Scientist: Which surface does this minibinder cover on its target, bacterial 50S ribosomal protein L30?

Target: MLRIELFRSVIGQHPRNRKTVAALGLRKPHHVLEKEDTPSIRGMIHNVAHMLIVTDLTSGEVIVDARKIKRRTLTRDHKPPETH

Starting binder: SLLYRRAERLFNFMSVLPKISKEKLKKASLDEFVELARNQMIKSGYSENQINEAVDVFRDSVKKFPELLEELKETDLKGQDDYIINLAFDVVSQ

A model of the two together, with the target as the first chain:
């Protein structure tokens, strides 16, 4: 049994990835479900691994973690931009 | 880069939404939603130029992805900077 969480929005994703997320049954950000650990399910997971957090419920191990893929940073820029 | 700047402005806009009443956001038209966010950005200390740019990016983003507005209304954004950052980049990059 795998616990699968949608970590990333489907908005702005390639149509192929949106279809794969939908085929897993994930509809909303932070939506969580359980799936059998099959080659077919693992194949779908690998295709959209950048969007998911997956835990193997037998071992308790996190086997896919979108949070550990290359981070991008943005800031809350409260200062006025320079005018020159 | 222009992509990074647009992503940052959209992030600034969306990151103030957790400070606004969820009931007000859910009832809001696009124009009302934008005005609620604008007022909150003023309270947060953004300059007029930063706010105008963020609003422009947000309106463009909703035009391109109409479902964005409803997702923001229905998603709990409190403490979700990683989600918001990813969404900002994904939307502005297409």
């Amino acid at each position: 049994m795998l616990r699968i969480e949608l970590f990333r929005s489907v908005i702005g994703q390639h149509p192929r990835n949106r279809k794969t997320v939908a085929a897993l049954g994930l509809r909303k950000p932070h939506h969580v479900l359980e799936k059998e650990d099959t080659p077919s399910i693992r194949g779908m997971i690998h295709n959209v691994a950048h969007m998911l957090i997956v835990t193997d419920l037998t071992s308790g191990e996190v086997i896919v973690d979108a949070r550990k893929i290359k981070r991008r940073t943005l800031t809350r820029d409260h200062k006025p931009p320079e005018t020159h | 880069s222009l992509l990074y700047r647009r992503a940052e402005r959209l992030f600034n806009f969306m990151s103030v939404l957790p400070k606004i009443s969820k009931e007000k956001l859910k009832k809001a038209s696009l124009d009302e939603f934008v005005e609620l966010a604008r007022n909150q950005m003023i309270k947060s200390g953004y300059s007029e130029n930063q706010i105008n740019e963020a609003v422009d990016v947000f309106r463009d983003s909703v035009k391109k992805f109409p479902e964005l507005l409803e997702e923001l209304k229905e998603t709990d954004l409190k403490g979700q900077d990683d989600y918001i950052i990813n969404l900002a980049f994904d939307v502005v990059s297409q």

Colleague: Mostly loops. One patch includes the target's Arg8, Ser9, Ile11, Gly12 and Pro29, and another runs from Arg72 to His78. Every structure and binding effect here is inferred by computation, not observed.

Scientist: What do the binder mutations Phe65→Asp and Glu74→Ala do together?

Colleague: Predicted binding is reduced, and the model cannot place the binder reliably. Phe65, in a loop, rests against the target's Ile11 and Gly12, while Glu74 has no lasting contact. A charge probably suits that nonpolar spot poorly, but the two effects cannot be separated.

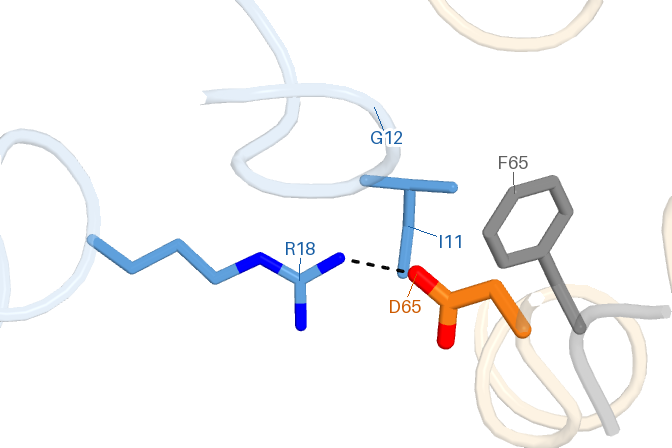
Phe65→Asp near the target's Ile11 and Gly12, with the old side chain gray, the new one orange and target residues blue. Only one of the repeated predictions is pictured each time, with dashes for its possible hydrogen bonds; only those that persist from model to model count as bonds in the text.

Scientist: And Phe89→Glu, in helix 6?

Colleague: It ranks about level with the reference, our best design so far, which remains the start. Like the ring, glutamate lies against the target's Arg72 and Leu74, and it adds backbone hydrogen bonds to Thr73 and Leu74. The pose shifts and helix 1 loses backbone bonds nearby, so gains may cancel losses.

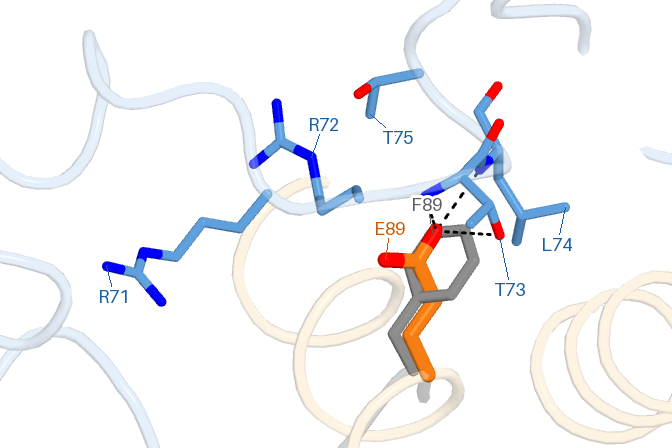
Phe89→Glu beside the target's Arg72, Thr73 and Leu74.

Scientist: What about Phe65→Tyr?

Colleague: Predicted binding is essentially unchanged, so Phe65 stays. Tyrosine covers the same target residues, Ile11 and Gly12, suggesting that either aromatic ring serves.

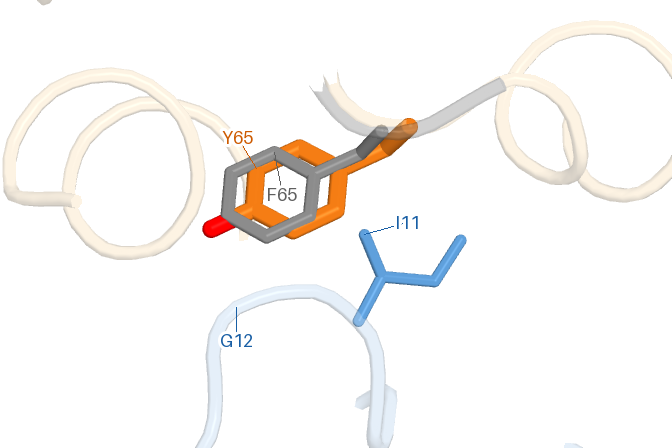
Phe65→Tyr with the target's Ile11 and Gly12.

Scientist: How does Leu87→Phe fare, in helix 6?

Colleague: It ranks far lower. Leucine sits against the target's Ile11, and with phenylalanine no dependable pose emerges. Both are hydrophobic, so the larger, rigid ring may simply not fit.

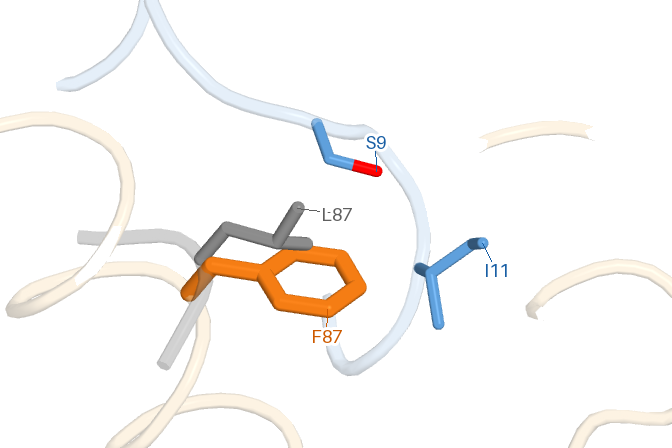
Leu87→Phe near the target's Ser9 and Ile11.

Scientist: And Phe11→Glu, in the binder's first helix?

Colleague: That design underperforms in silico. The ring lies across the target's Leu74, Thr75 and Arg76, whereas glutamate finds no stable partner. The binder shifts, and its Ala7 and Glu8 also leave Leu74, so the ring probably helps seat this helix.

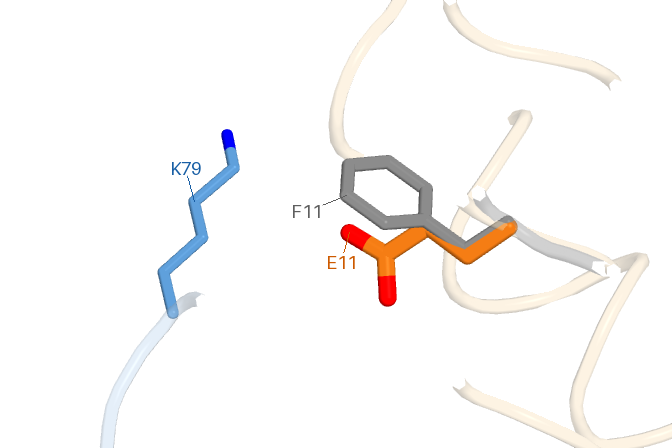
Phe11→Glu near the target's Lys79, with the old binder superimposed on the new pose.

Scientist: What happens with Glu67→Leu plus Asp90→Ser?

Colleague: The binder is much less likely to bind, by the model, and its position becomes uncertain. Glu67, in helix 5, leans on the target's Ile11. Asp90, in helix 6, forms a salt bridge with Arg8 and a hydrogen bond with Gln13. Serine cannot supply that charge, a plausible cause, though either mutation could contribute.

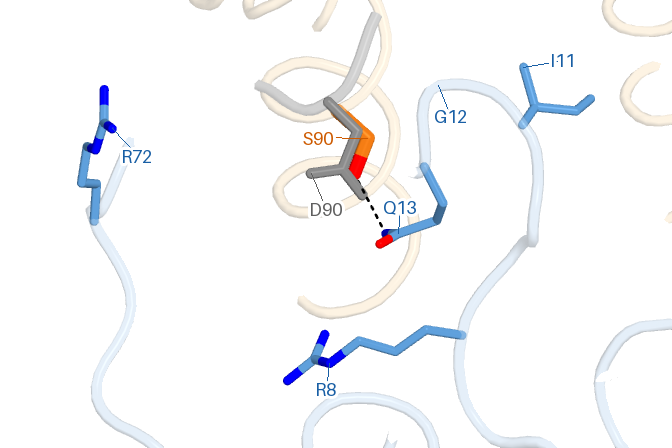
Asp90→Ser among the target's Arg8, Gln13 and Arg72.

Scientist: Suppose Ser44→Tyr comes with Asp90→Phe?

Colleague: It is predicted to bind far worse, with no convincing pose. Ser44, in helix 3, only grazes the target's His78. Phenylalanine offers neither of Asp90's polar links, which again points to that acid without isolating it.

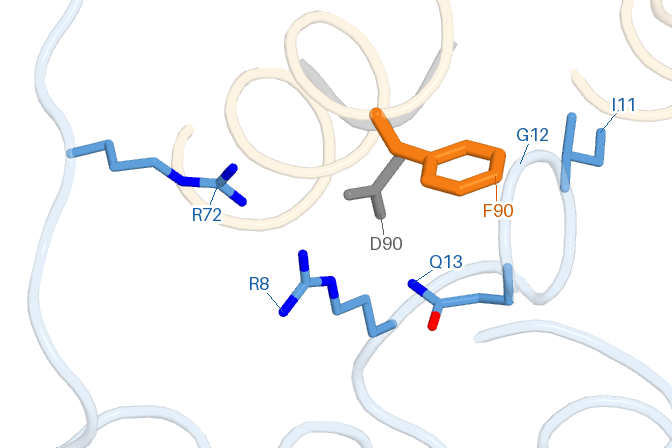
Asp90→Phe near the target's Arg8 and Gln13, with the variant overlaid on the earlier pose.

Scientist: How about Gly45→Pro with Glu71→His?

Colleague: The pair ranks lower, and its placement is unresolved. Gly45, in a loop, hardly reaches the target's His78. Glu71, in helix 5, hydrogen-bonds to Ser9 and lies against Ile11 and Pro29. Histidine may fit there poorly, or proline may strain the loop.

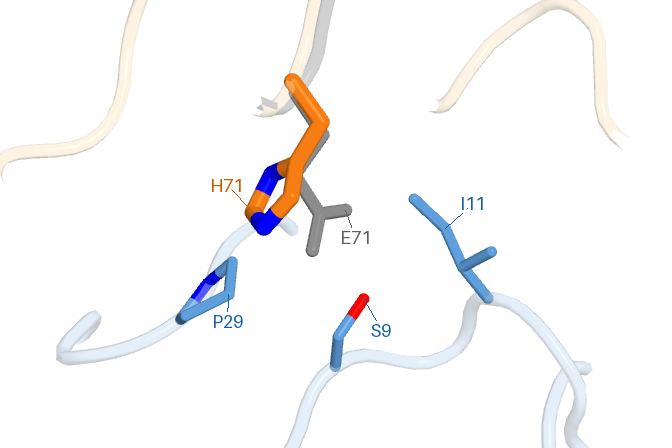
Glu71→His by the target's Ser9, Ile11 and Pro29.

Scientist: And Gln50→Thr together with Glu71→Leu?

Colleague: Predicted binding is sharply reduced, again without a reliable pose. Gln50, in helix 4, hydrogen-bonds to the target's Asp77, which shorter threonine may not reach. Leucine's side chain cannot keep the bond to Ser9. Either loss could matter.

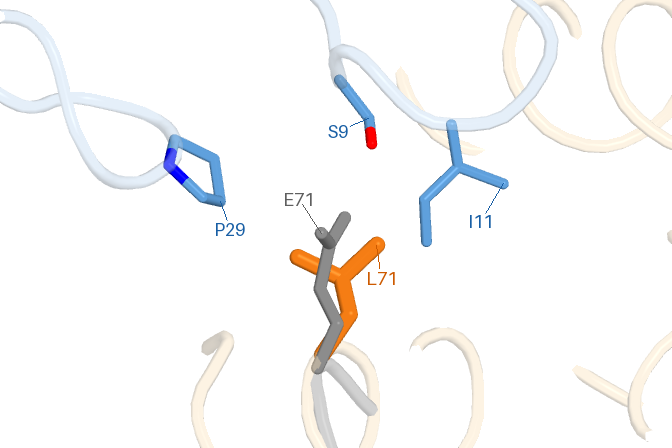
Glu71→Leu facing the target's Ser9, Ile11 and Pro29.

Scientist: What does Tyr4→Leu do in helix 1?

Colleague: The ranking hardly moves, and we still keep the starting design. Tyrosine bonds to the backbone of the target's Thr73 and presses on Leu74, while leucine merely brushes Leu74. Those contacts appear dispensable.

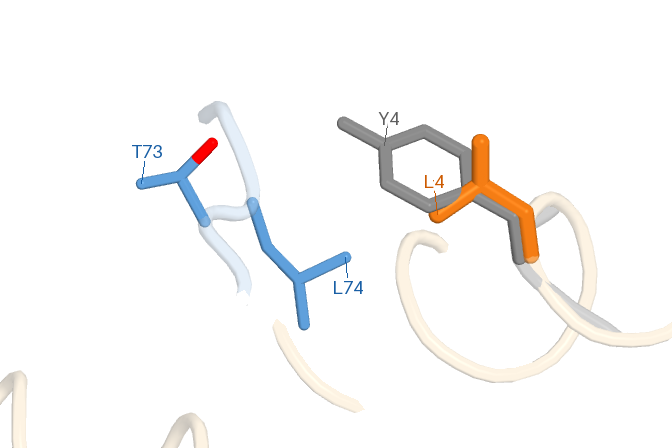
Tyr4→Leu next to the target's Thr73 and Leu74.

Scientist: What about Ile85→Glu, in helix 6?

Colleague: It outperforms the start in silico and becomes the reference. Isoleucine only packs against the target's Leu74. Glutamate keeps that contact, adds Thr73 and hydrogen-bonds to the Leu74 backbone. The pose shifts, bringing the binder's Phe89 onto Thr73 while helix 1 loses some contacts. An exposed loop backbone offers polar partners, which may explain the gain.

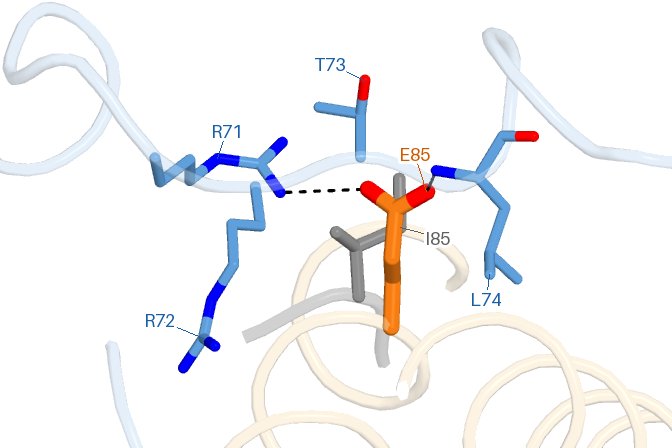
Ile85→Glu along the target's Arg71 to Leu74.

Scientist: From there, how does Glu8→Arg do in helix 1?

Colleague: It is less likely to bind, by the model. Glutamate now just skims the target's Leu74 and His78, arginine skims Thr75, and the binder's Phe89 leaves Thr73. Such light contacts explain little, though positive charge may be unwelcome near this basic stretch.

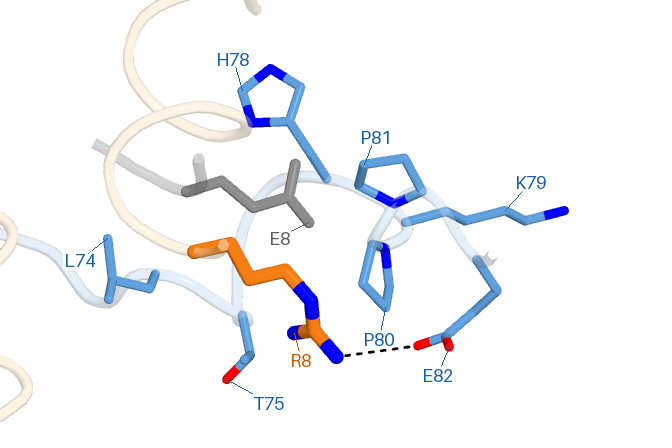
Glu8→Arg near the target's Leu74, Thr75 and His78.

Scientist: And Glu71→Met combined with Asp82→Gln?

Colleague: That ranks far below the reference, with no trustworthy pose. Methionine gives up the hydrogen bond to the target's Ser9. Asp82, in helix 6, touches Phe7 and pairs with Arg71, a salt bridge glutamine cannot make. Glu71 looks important, but each of its replacements comes with another mutation.

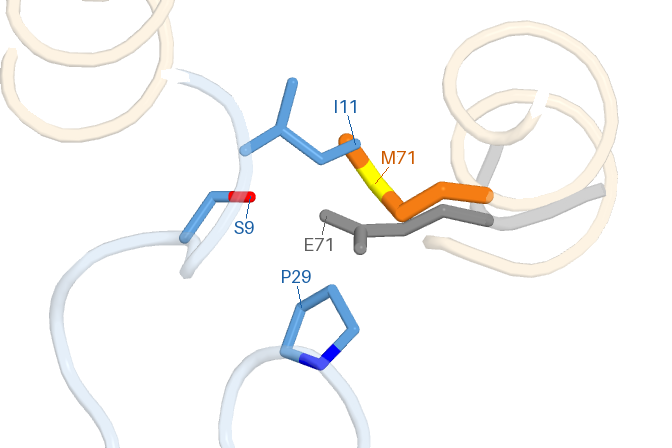
Glu71→Met with the target's Ser9, Ile11 and Pro29.

Scientist: What does Ser44→Tyr do alone?

Colleague: It underperforms in silico. Serine scarcely meets the target's Thr83, while tyrosine packs against Pro80, so the contacts don't explain the drop. This mutation may therefore share the blame in the earlier pairing with Asp90→Phe.

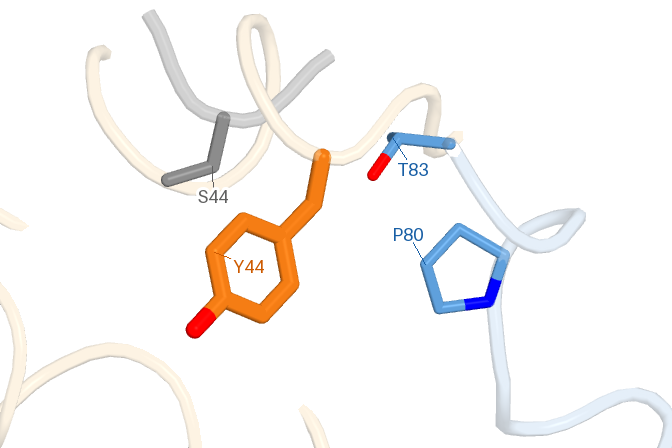
Ser44→Tyr near the target's Pro80 and Thr83.

Scientist: How does Tyr83→Leu turn out, in helix 6?

Colleague: Predicted binding is improved, and this design, carrying Glu85 too, is the new reference. Tyrosine contacts the target's Ser9 and Pro29, leucine Arg8 and Pro29. The target's His30 also trades a hydrogen bond with the binder's Gln80 for one with the Asp76 backbone. A smaller hydrophobic side chain may let the surfaces settle together.

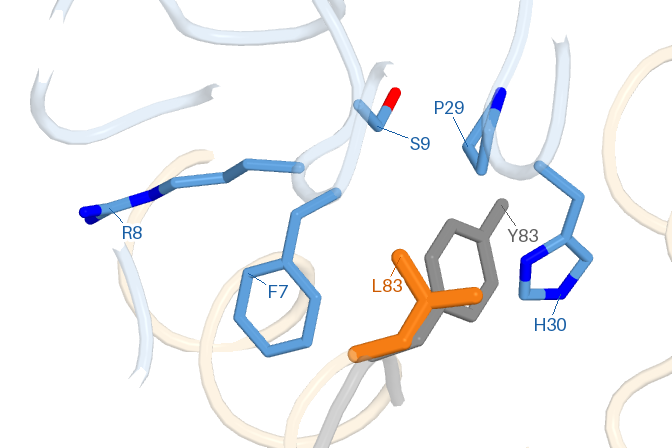
Tyr83→Leu among the target's Arg8, Ser9, Pro29 and His30.

Scientist: And Gln94→Lys, at the binder's C-terminus?

Colleague: It is predicted to bind much worse. Glutamine touches the target's Gly12 and hydrogen-bonds to its backbone. Lysine keeps only the touch, and the binder's Phe89 slips off Thr73. The lost bond and added positive charge may both contribute.

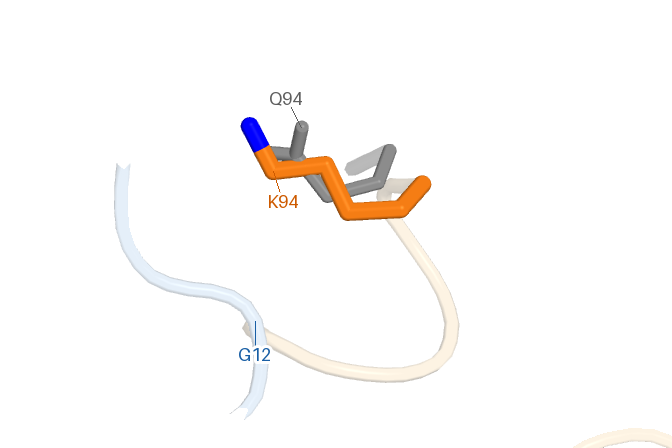
Gln94→Lys beside the target's Gly12.

Scientist: What comes of Asp82→Met with Asn86→Asp, both in helix 6?

Colleague: The design ranks higher and takes over as the reference. Methionine surrenders the salt bridge to the target's Arg71 but packs against Phe7, Arg67 and Arg71. Residue 86 stays against Arg8, and its hydrogen bond to Arg71 becomes a salt bridge. The charge effectively moves one helical turn, apparently freeing position 82 for nonpolar packing.

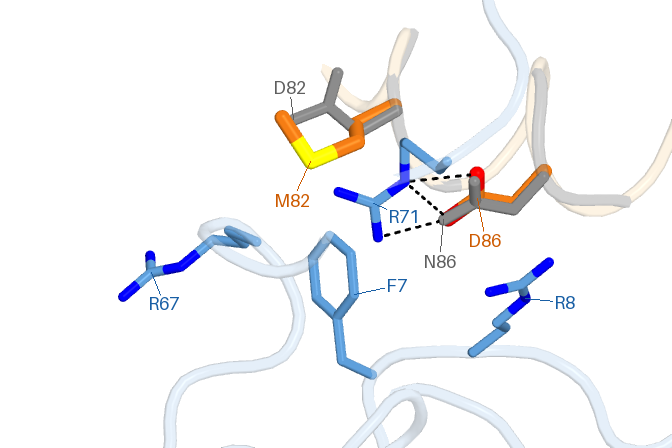
Asn86→Asp and Asp82→Met with the target's Phe7, Arg8, Arg67 and Arg71.

Scientist: What if Asp86→Asn follows, with Met82 kept?

Colleague: Predicted binding is greatly reduced, and the pose becomes uncertain. Asparagine is similar in size but neutral, so neither position can now form a salt bridge with the target's Arg71. That suggests Asp86's charge is crucial alongside Met82, though methionine's own contribution remains untested.

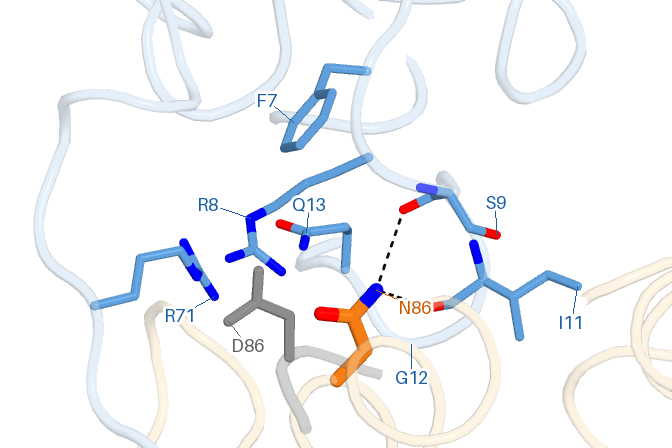
Asp86→Asn near the target's Arg8 and Arg71.

Scientist: Which design is best overall?

Colleague: The one carrying Asp82→Met, Tyr83→Leu, Ile85→Glu and Asn86→Asp, all in helix 6. It ranks far above the start, with a confidently predicted interface.

Final binder: SLLYRRAERLFNFMSVLPKISKEKLKKASLDEFVELARNQMIKSGYSENQINEAVDVFRDSVKKFPELLEELKETDLKGQDMLIEDLAFDVVSQ

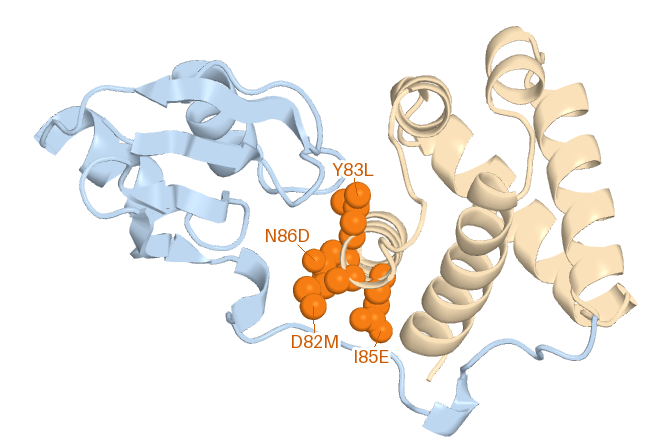
The final complex, with the target pale blue, the binder pale orange and side chains that differ from the start as orange spheres.

Scientist: So what does this target want from a binder?

Colleague: The predictions favor a helix 6 that mixes acids with well-fitted hydrophobic side chains. Asp86 pairs with the target's Arg71, Glu85 bonds to the Leu74 backbone, and Asp90, on less direct evidence, seems valuable against Arg8 and Gln13. Leucine suits positions 83 and 87, beside the target's Pro29 and Ile11, and methionine fits at 82 when Asp86 is present.

Elsewhere, they favor an aromatic ring at binder position 65, Phe11 against the target's Leu74, Gln94 at the Gly12 backbone and probably Glu71 at Ser9. Binder positions 4 and 89 tolerate the replacements tried. The changes to avoid are aromatic bulk at 44 or 87, glutamate at 11, positive charge at 8 or 94, and leaving the target's Arg71 without an acidic partner.